# Mutations in a minibinder against an Acb2/Tad1 hairpin domain-containing protein

The target was an Acb2/Tad1 hairpin domain-containing protein, possibly a single domain of it.

Target sequence: MENQHQKITGYRDLDQNEIDVMNAVKEVEKEFAALWRRLGNLPDVDRRWLAVARTHVEEGCSAAARAVARPDSPFDA

Starting binder sequence: SEELDRLIAEYEEAIAEAEQIKRSMLRAIRMARDGGNTEVEQRLRRIFGPARADLDEIIAQLERLIAAARAAQ

Here is the predicted structure of the unmutated complex.
């Protein structure tokens, strides 16, 4: 049965595939956060590069979540 | 030395974690494809591209650190 009766302005219900993909994206972010913490505690790891990599992952996971929930982005048309 | 062996093991563990993240990214992409949503699949490939490149660079850096630690033993 569809959830067409929900009234959440500006939000839509996700189907099961979308939920699964969103959870997979969140797992990527969780796994990277753990790696980032480990790398921060190791000697000789390039700290500036770690900061750039963190930015890419944070922005990427945020964008991935938006792409799943709103597949039509005006920037990606 | 035992200290360098332990450090090498920590670098190797970080490599394994980085490889796991790359697999998790591919799993998310494949889930979108398998659900018939090829637009989300292609968006995820683009979105994860920089982060996957970063993981490859981290792995390469860690491999160099392992080689240096082994040479110092």
């Amino acid at each position: 049965m569809e959830n067409q009766h929900q009234k959440i302005t500006g939000y839509r219900d996700l189907d099961q595939n979308e939920i699964d993909v969103m959870n997979a994206v969140k797992e990527v972010e969780k796994e990277f956060a753990a790696l980032w913490r480990r790398l921060g505690n190791l000697p000789d790891v390039d700290r500036r590069w770690l900061a750039v990599a963190r930015t890419h992952v944070e922005e990427g996971c945020s964008a991935a979540a938006r792409a799943v929930a709103r597949p039509d982005s005006p920037f990606d048309a | 030395s035992e200290e360098l062996d332990r450090l090498i093991a920590e670098y190797e563990e970080a490599i394994a974690e980085a490889e796991q993240i790359k697999r998790s990214m591919l799993r998310a992409i494949r889930m979108a494809r398998d659900g018939g949503n090829t637009e989300v699949e292609q968006r995820l490939r683009r979105i994860f591209g920089p982060a996957r490149a970063d993981l490859d660079e981290i792995i390469a850096q860690l491999e160099r650190l392992i080689a240096a630690a082994r040479a110092a033993q």

All structures and effects described here were predicted by computation, and none was measured in an experiment.

1. The Q20->Y mutant was predicted to bind about as well as the template, the best design so far and at this point the starting sequence. In the binder's first helix, glutamine had only grazed target E31. The tyrosine ring lay against it, but binder E13 lost its salt bridge to target R38 and binder A28 left target A24, perhaps cancelling the gain. The mutation was not kept.

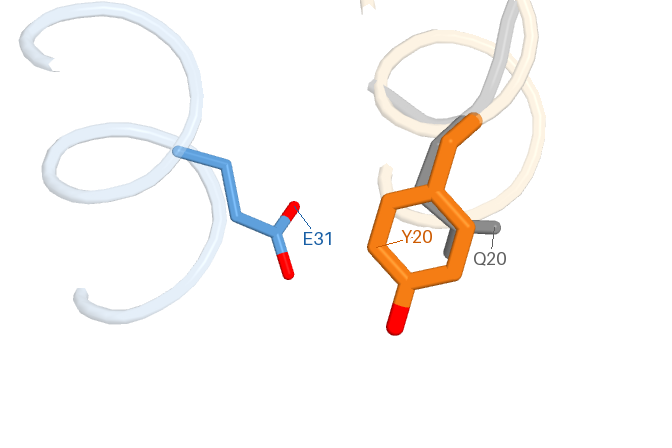
Q20->Y beside target E31, with the old side chain in gray, the new one in orange and target residues in blue. Here and below, any dashes link polar atoms that lie close in one sampled model; the text counts only contacts that most of the models share.

2. Carrying E39->M, the binder was expected to attach with much the same firmness. This second-helix glutamate had sat near the like charge of target D72. Methionine removed that pairing but only brushed target P71, which suggested that the repulsion had cost little. The template was unchanged.

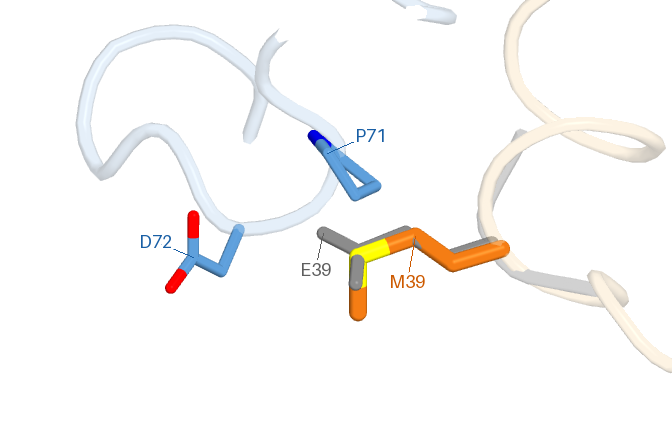
E39->M with target P71 and D72.

3. For A14->K with I47->L, the predicted binding outlook was negative. Lysine in the first helix reached target L35, R38 and L39, which alanine had scarcely met, but it brought a positive charge close to that arginine, whose salt bridge with binder E13 disappeared. In the second helix, leucine retained target A63 and A64 but lost G60. Charge repulsion was a plausible cause, although neither mutation was tested alone. Both were dropped.

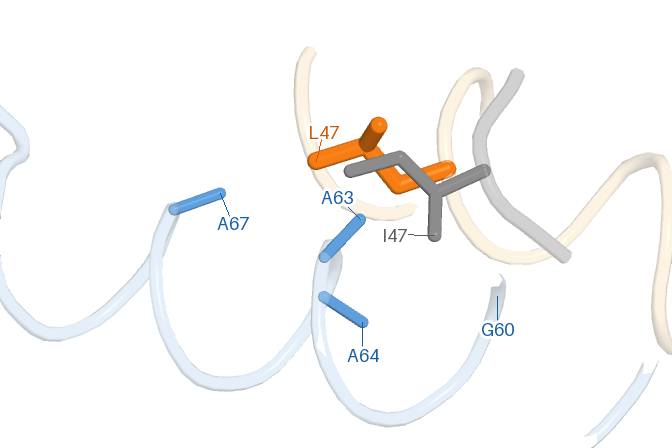
I47->L with target G60, A63, A64 and A67.

4. In the I47->D mutant, modelled recognition of the target was essentially intact. Isoleucine had covered target G60, A63 and A64, whereas aspartate met only A63. A charge would ordinarily suit this nonpolar patch poorly, and a new contact between binder F48 and target C61 may have compensated. Isoleucine stayed in the template.

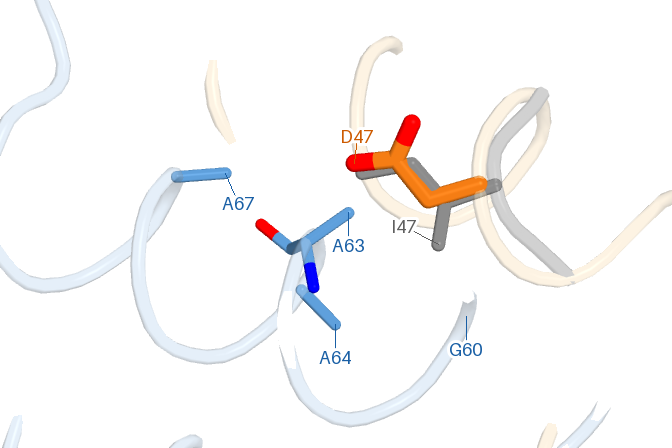
I47->D with target G60, A63, A64 and A67.

5. With Q61->G, the target was predicted to be held about equally tightly. Glycine gave up a hydrogen bond from the second helix to the backbone of target D46, and binder E57 lost contact with target W49. The hydrogen bond therefore seemed dispensable in this setting, though glutamine was retained.

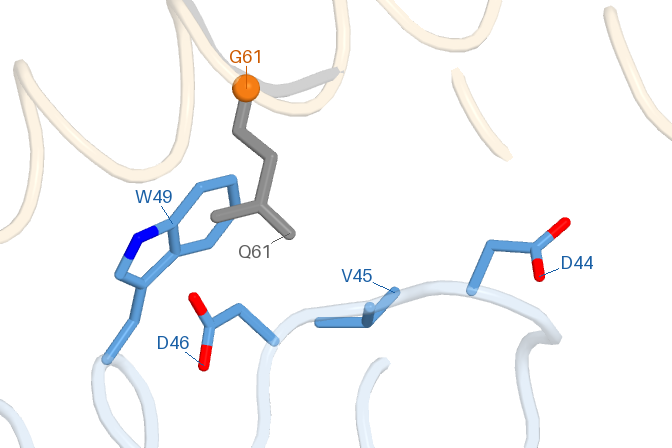
Q61->G with target D44, V45, D46 and W49.

6. The mutant combining E39->R and D54->I, set against the template, was a roughly equivalent binder in the predictions. Arginine replaced the like-charge pairing at target D72 with a salt bridge. Isoleucine, midway along the second helix, stayed against target W49, A53 and H56 but could not hydrogen-bond to the histidine as aspartate had. The effects may have cancelled or both been small, and neither mutation was carried forward.

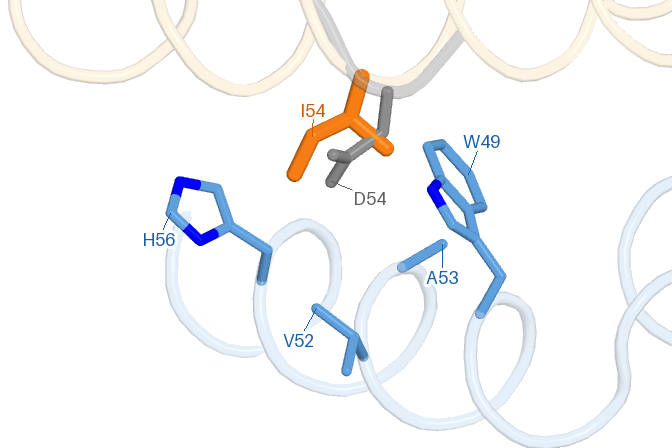
D54->I with target W49, A53 and H56.

7. Bearing D54->A, the binder was expected to attach about as firmly as before. Alanine kept target A53 and H56 within reach but lost W49 and the hydrogen bond. New contacts, of binder I58 with target A53 and binder L65 with target V45, possibly made up the difference. The template stood.

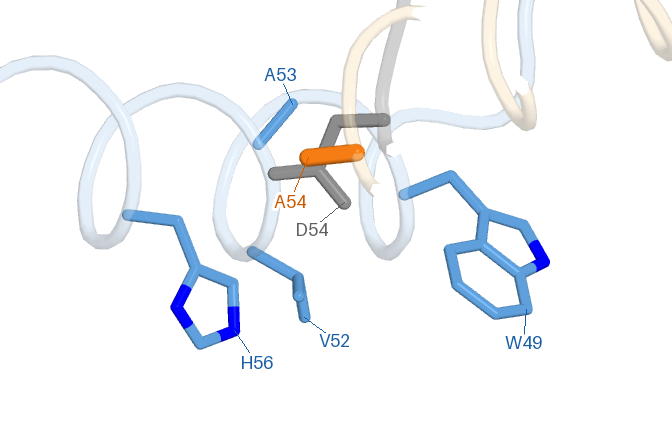
D54->A with target W49, A53 and H56.

8. The computed binding outlook for D54->K was neutral. Lysine also rested against target A53 and H56 without the W49 contact or the hydrogen bond. Tolerance of both truncation and charge reversal implied that this position demanded no particular chemistry. Aspartate remained.

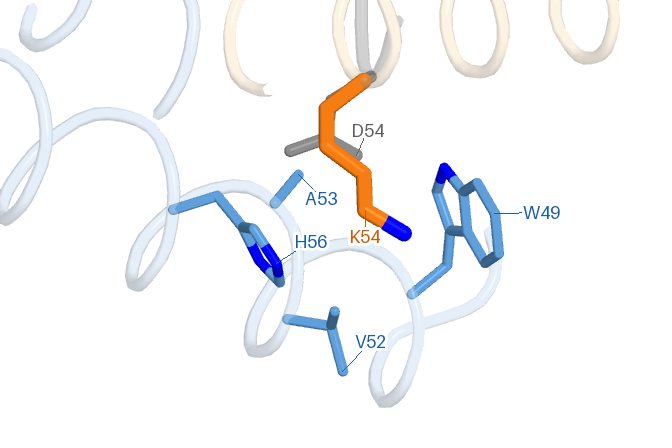
D54->K with target W49, A53 and H56.

9. In the M31->V mutant, predicted recognition was about the same. Late in the first helix, the shorter valine lost target A24 but preserved contact with target D20 and V21. The backbone hydrogen bond to target N17 also survived, so methionine's extra length apparently added little. The mutation was not adopted.

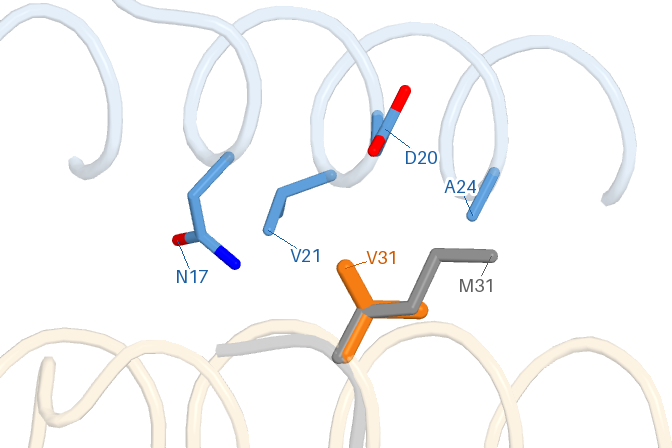
M31->V with target N17, D20, V21 and A24.

10. With M25->I, the target was predicted to be held more tightly. Methionine in the first helix had leaned on target V28, while isoleucine engaged both V28 and F32, and binder A51 now met that phenylalanine too. The branched, less flexible side chain probably improved packing around the aromatic ring, outweighing the lost contacts of binder V40 with target V68 and binder P50 with target H56. This mutant became the template.

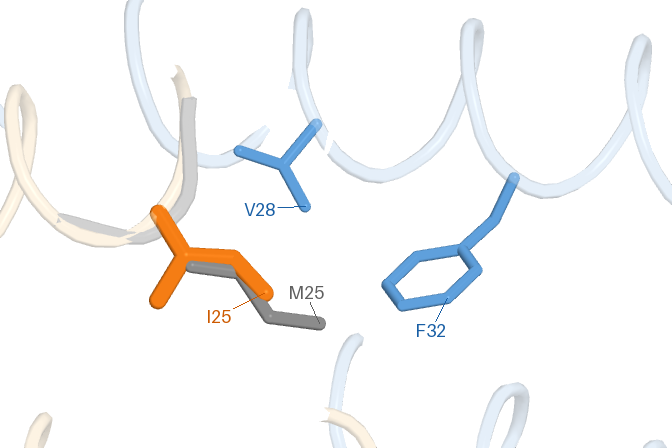
M25->I with target V28 and F32.

11. The E39->M mutant, compared with the new template, was computed to be a similar binder. Methionine again removed the like charge near target D72, this time settling against target P71, and binder V40 regained target V68. These contacts at the edge of the site seemed to be worth little, and the mutation was left out.

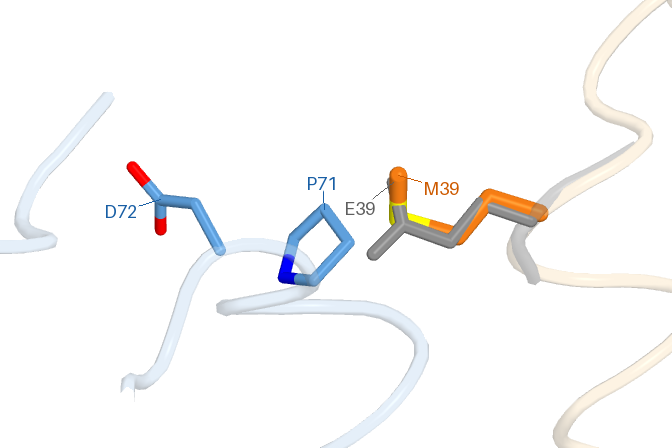
E39->M beside target P71 and D72.

12. Carrying Q61->E, the binder was expected to attach less firmly. Glutamate lost the hydrogen bond to the backbone of target D46 and only skimmed target D44. Because glycine had shed that bond harmlessly in the earlier template, a negative charge beside this acidic loop was the likelier fault. Binder I25 and A51 also lost target F32, which may have contributed. Glutamine was kept.

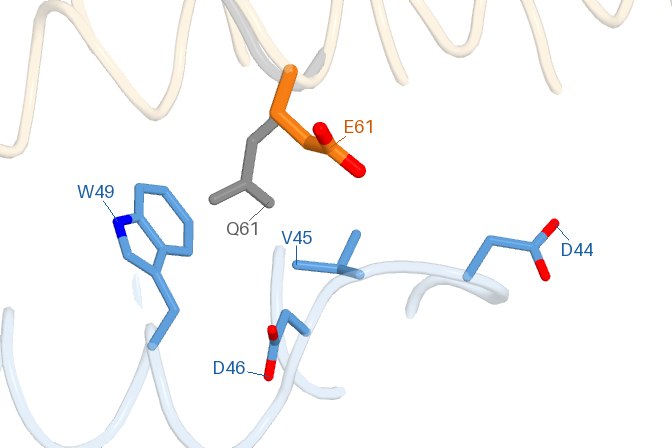
Q61->E with target D44, V45, D46 and W49.

13. For E57->I with L65->Q, both in the second helix, the modelled binding outlook was unfavorable. Isoleucine lay against target W49 as glutamate had. Leucine had covered target D44 and V45, but glutamine made only a glancing contact with D44, and binder R43 separated from target P71. Lost nonpolar packing at position 65 was a reasonable explanation, though the pair did not isolate it. Neither mutation was retained.

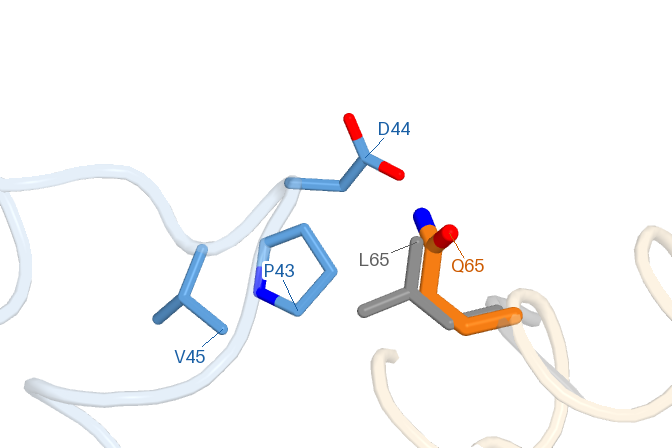
L65->Q with target P43, D44 and V45.

14. In the L44->V mutant, predicted recognition was poorer. Leucine had reached from the second helix to target A64, whereas valine, shorter by a carbon, found no lasting partner. Binder F48 gained target V25 and C61, but this apparently did not make up for the missing reach. The template kept leucine.

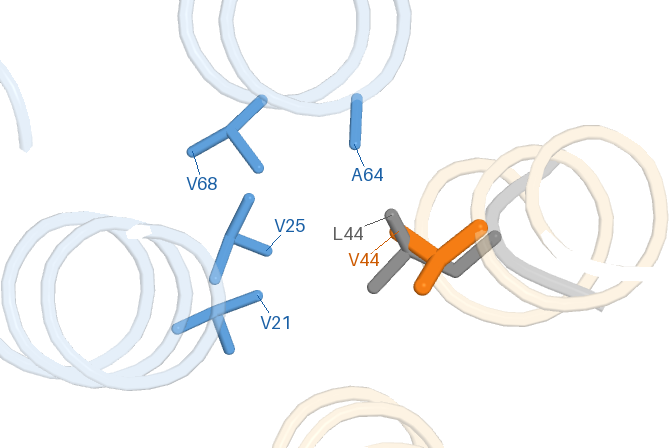
L44->V with target V21, V25, A64 and V68.

15. With R43->N, the target was expected to be held about as tightly as before. This second-helix arginine had stretched along target A67, P71 and D76 and hydrogen-bonded to the P71 backbone. Asparagine hardly reached A67, while binder F48 gained target C61. The contacts did not explain why so much could be lost with so little effect. The template was unchanged.

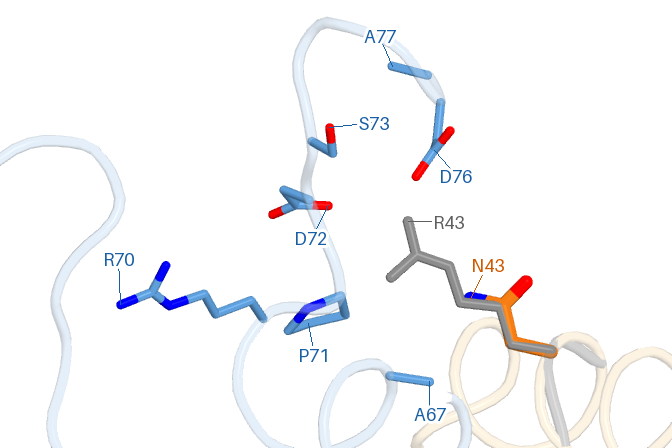
R43->N with target A67, P71 and D76.

16. The mutant combining E17->L and D54->N was predicted to be a weaker binder than the template. In the first helix, leucine exchanged the salt bridge and packing with target R38 for contact with target A34 and L35. Asparagine preserved aspartate's contacts with target W49 and A53 and its hydrogen bond to H56. Given the earlier tolerance at position 54, the lost salt bridge was the more probable cause, though it was not tested separately. Both mutations were discarded.

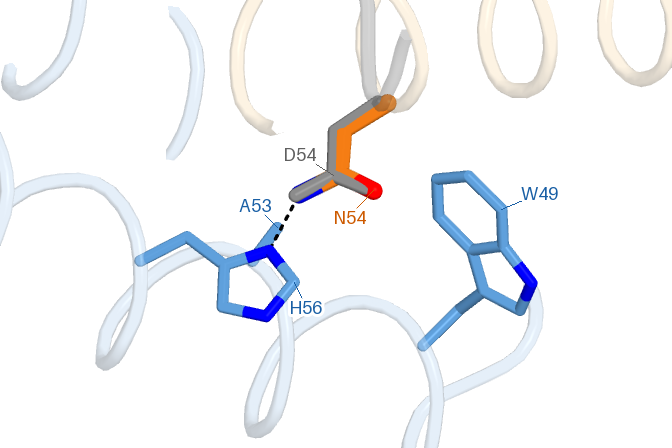
D54->N with target W49, A53 and H56.

17. Carrying E13->Q and A51->L, the binder was expected to attach more firmly. Glutamine lay against target R38, which glutamate had only grazed in this template. In the second helix, alanine had met target F32 alone, while leucine extended to H56, V57 and G60 as well. Binder V40 regained target V68, and binder D54 lost target A53 and its hydrogen bond to H56. Better filling of the space beside the phenylalanine was a plausible reason for the gain, but neither mutation could be credited alone. Both entered the template.

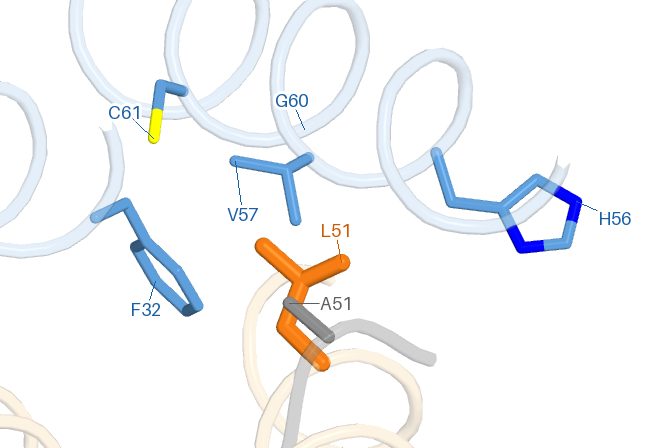
A51->L with target F32, H56, V57 and G60.

The best design overall thus carried E13->Q, M25->I and A51->L. It was predicted to bind far better than the starting design, and its interface was modelled with confidence.

Final binder sequence: SEELDRLIAEYEQAIAEAEQIKRSILRAIRMARDGGNTEVEQRLRRIFGPLRADLDEIIAQLERLIAAARAAQ

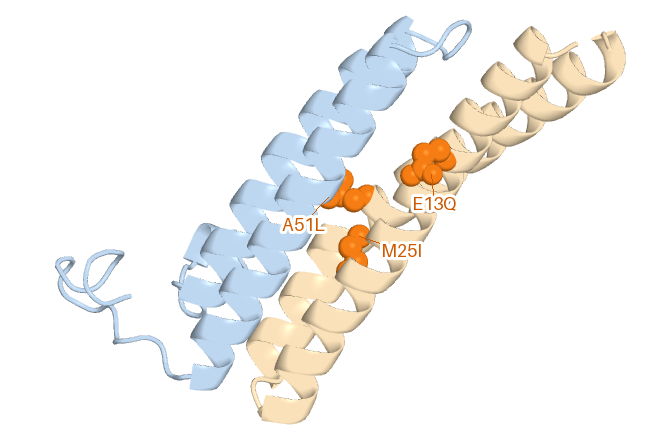
The whole final complex, with the target in pale blue, the binder in pale orange and the side chains changed by E13->Q, M25->I and A51->L as orange spheres.

The predictions favored a binder that fitted aliphatic side chains closely against the target's nonpolar helical surface. Binder I21, I25, L51 and L55 surrounded target F32, with isoleucine preferred to methionine at 25 and leucine at 51 favored in combination with Q13. Binder L44 reached target V25 and A64, while binder I58 and L62 met target L39. Around this core, the paired mutations suggested keeping glutamate at binder position 17 for target R38 and leucine at 65 for target D44 and V45.

Binder positions 20, 31, 39, 43 and 54 tolerated the single substitutions tried without predicted benefit, as did 47 with aspartate. The predictions disfavored shortening binder L44 and placing an acid at position 61 beside the target's acidic loop. Less certainly, since these mutations came in pairs, they also disfavored a positive charge at binder position 14 near target R38, removal of the acid at 17 and a polar side chain at 65.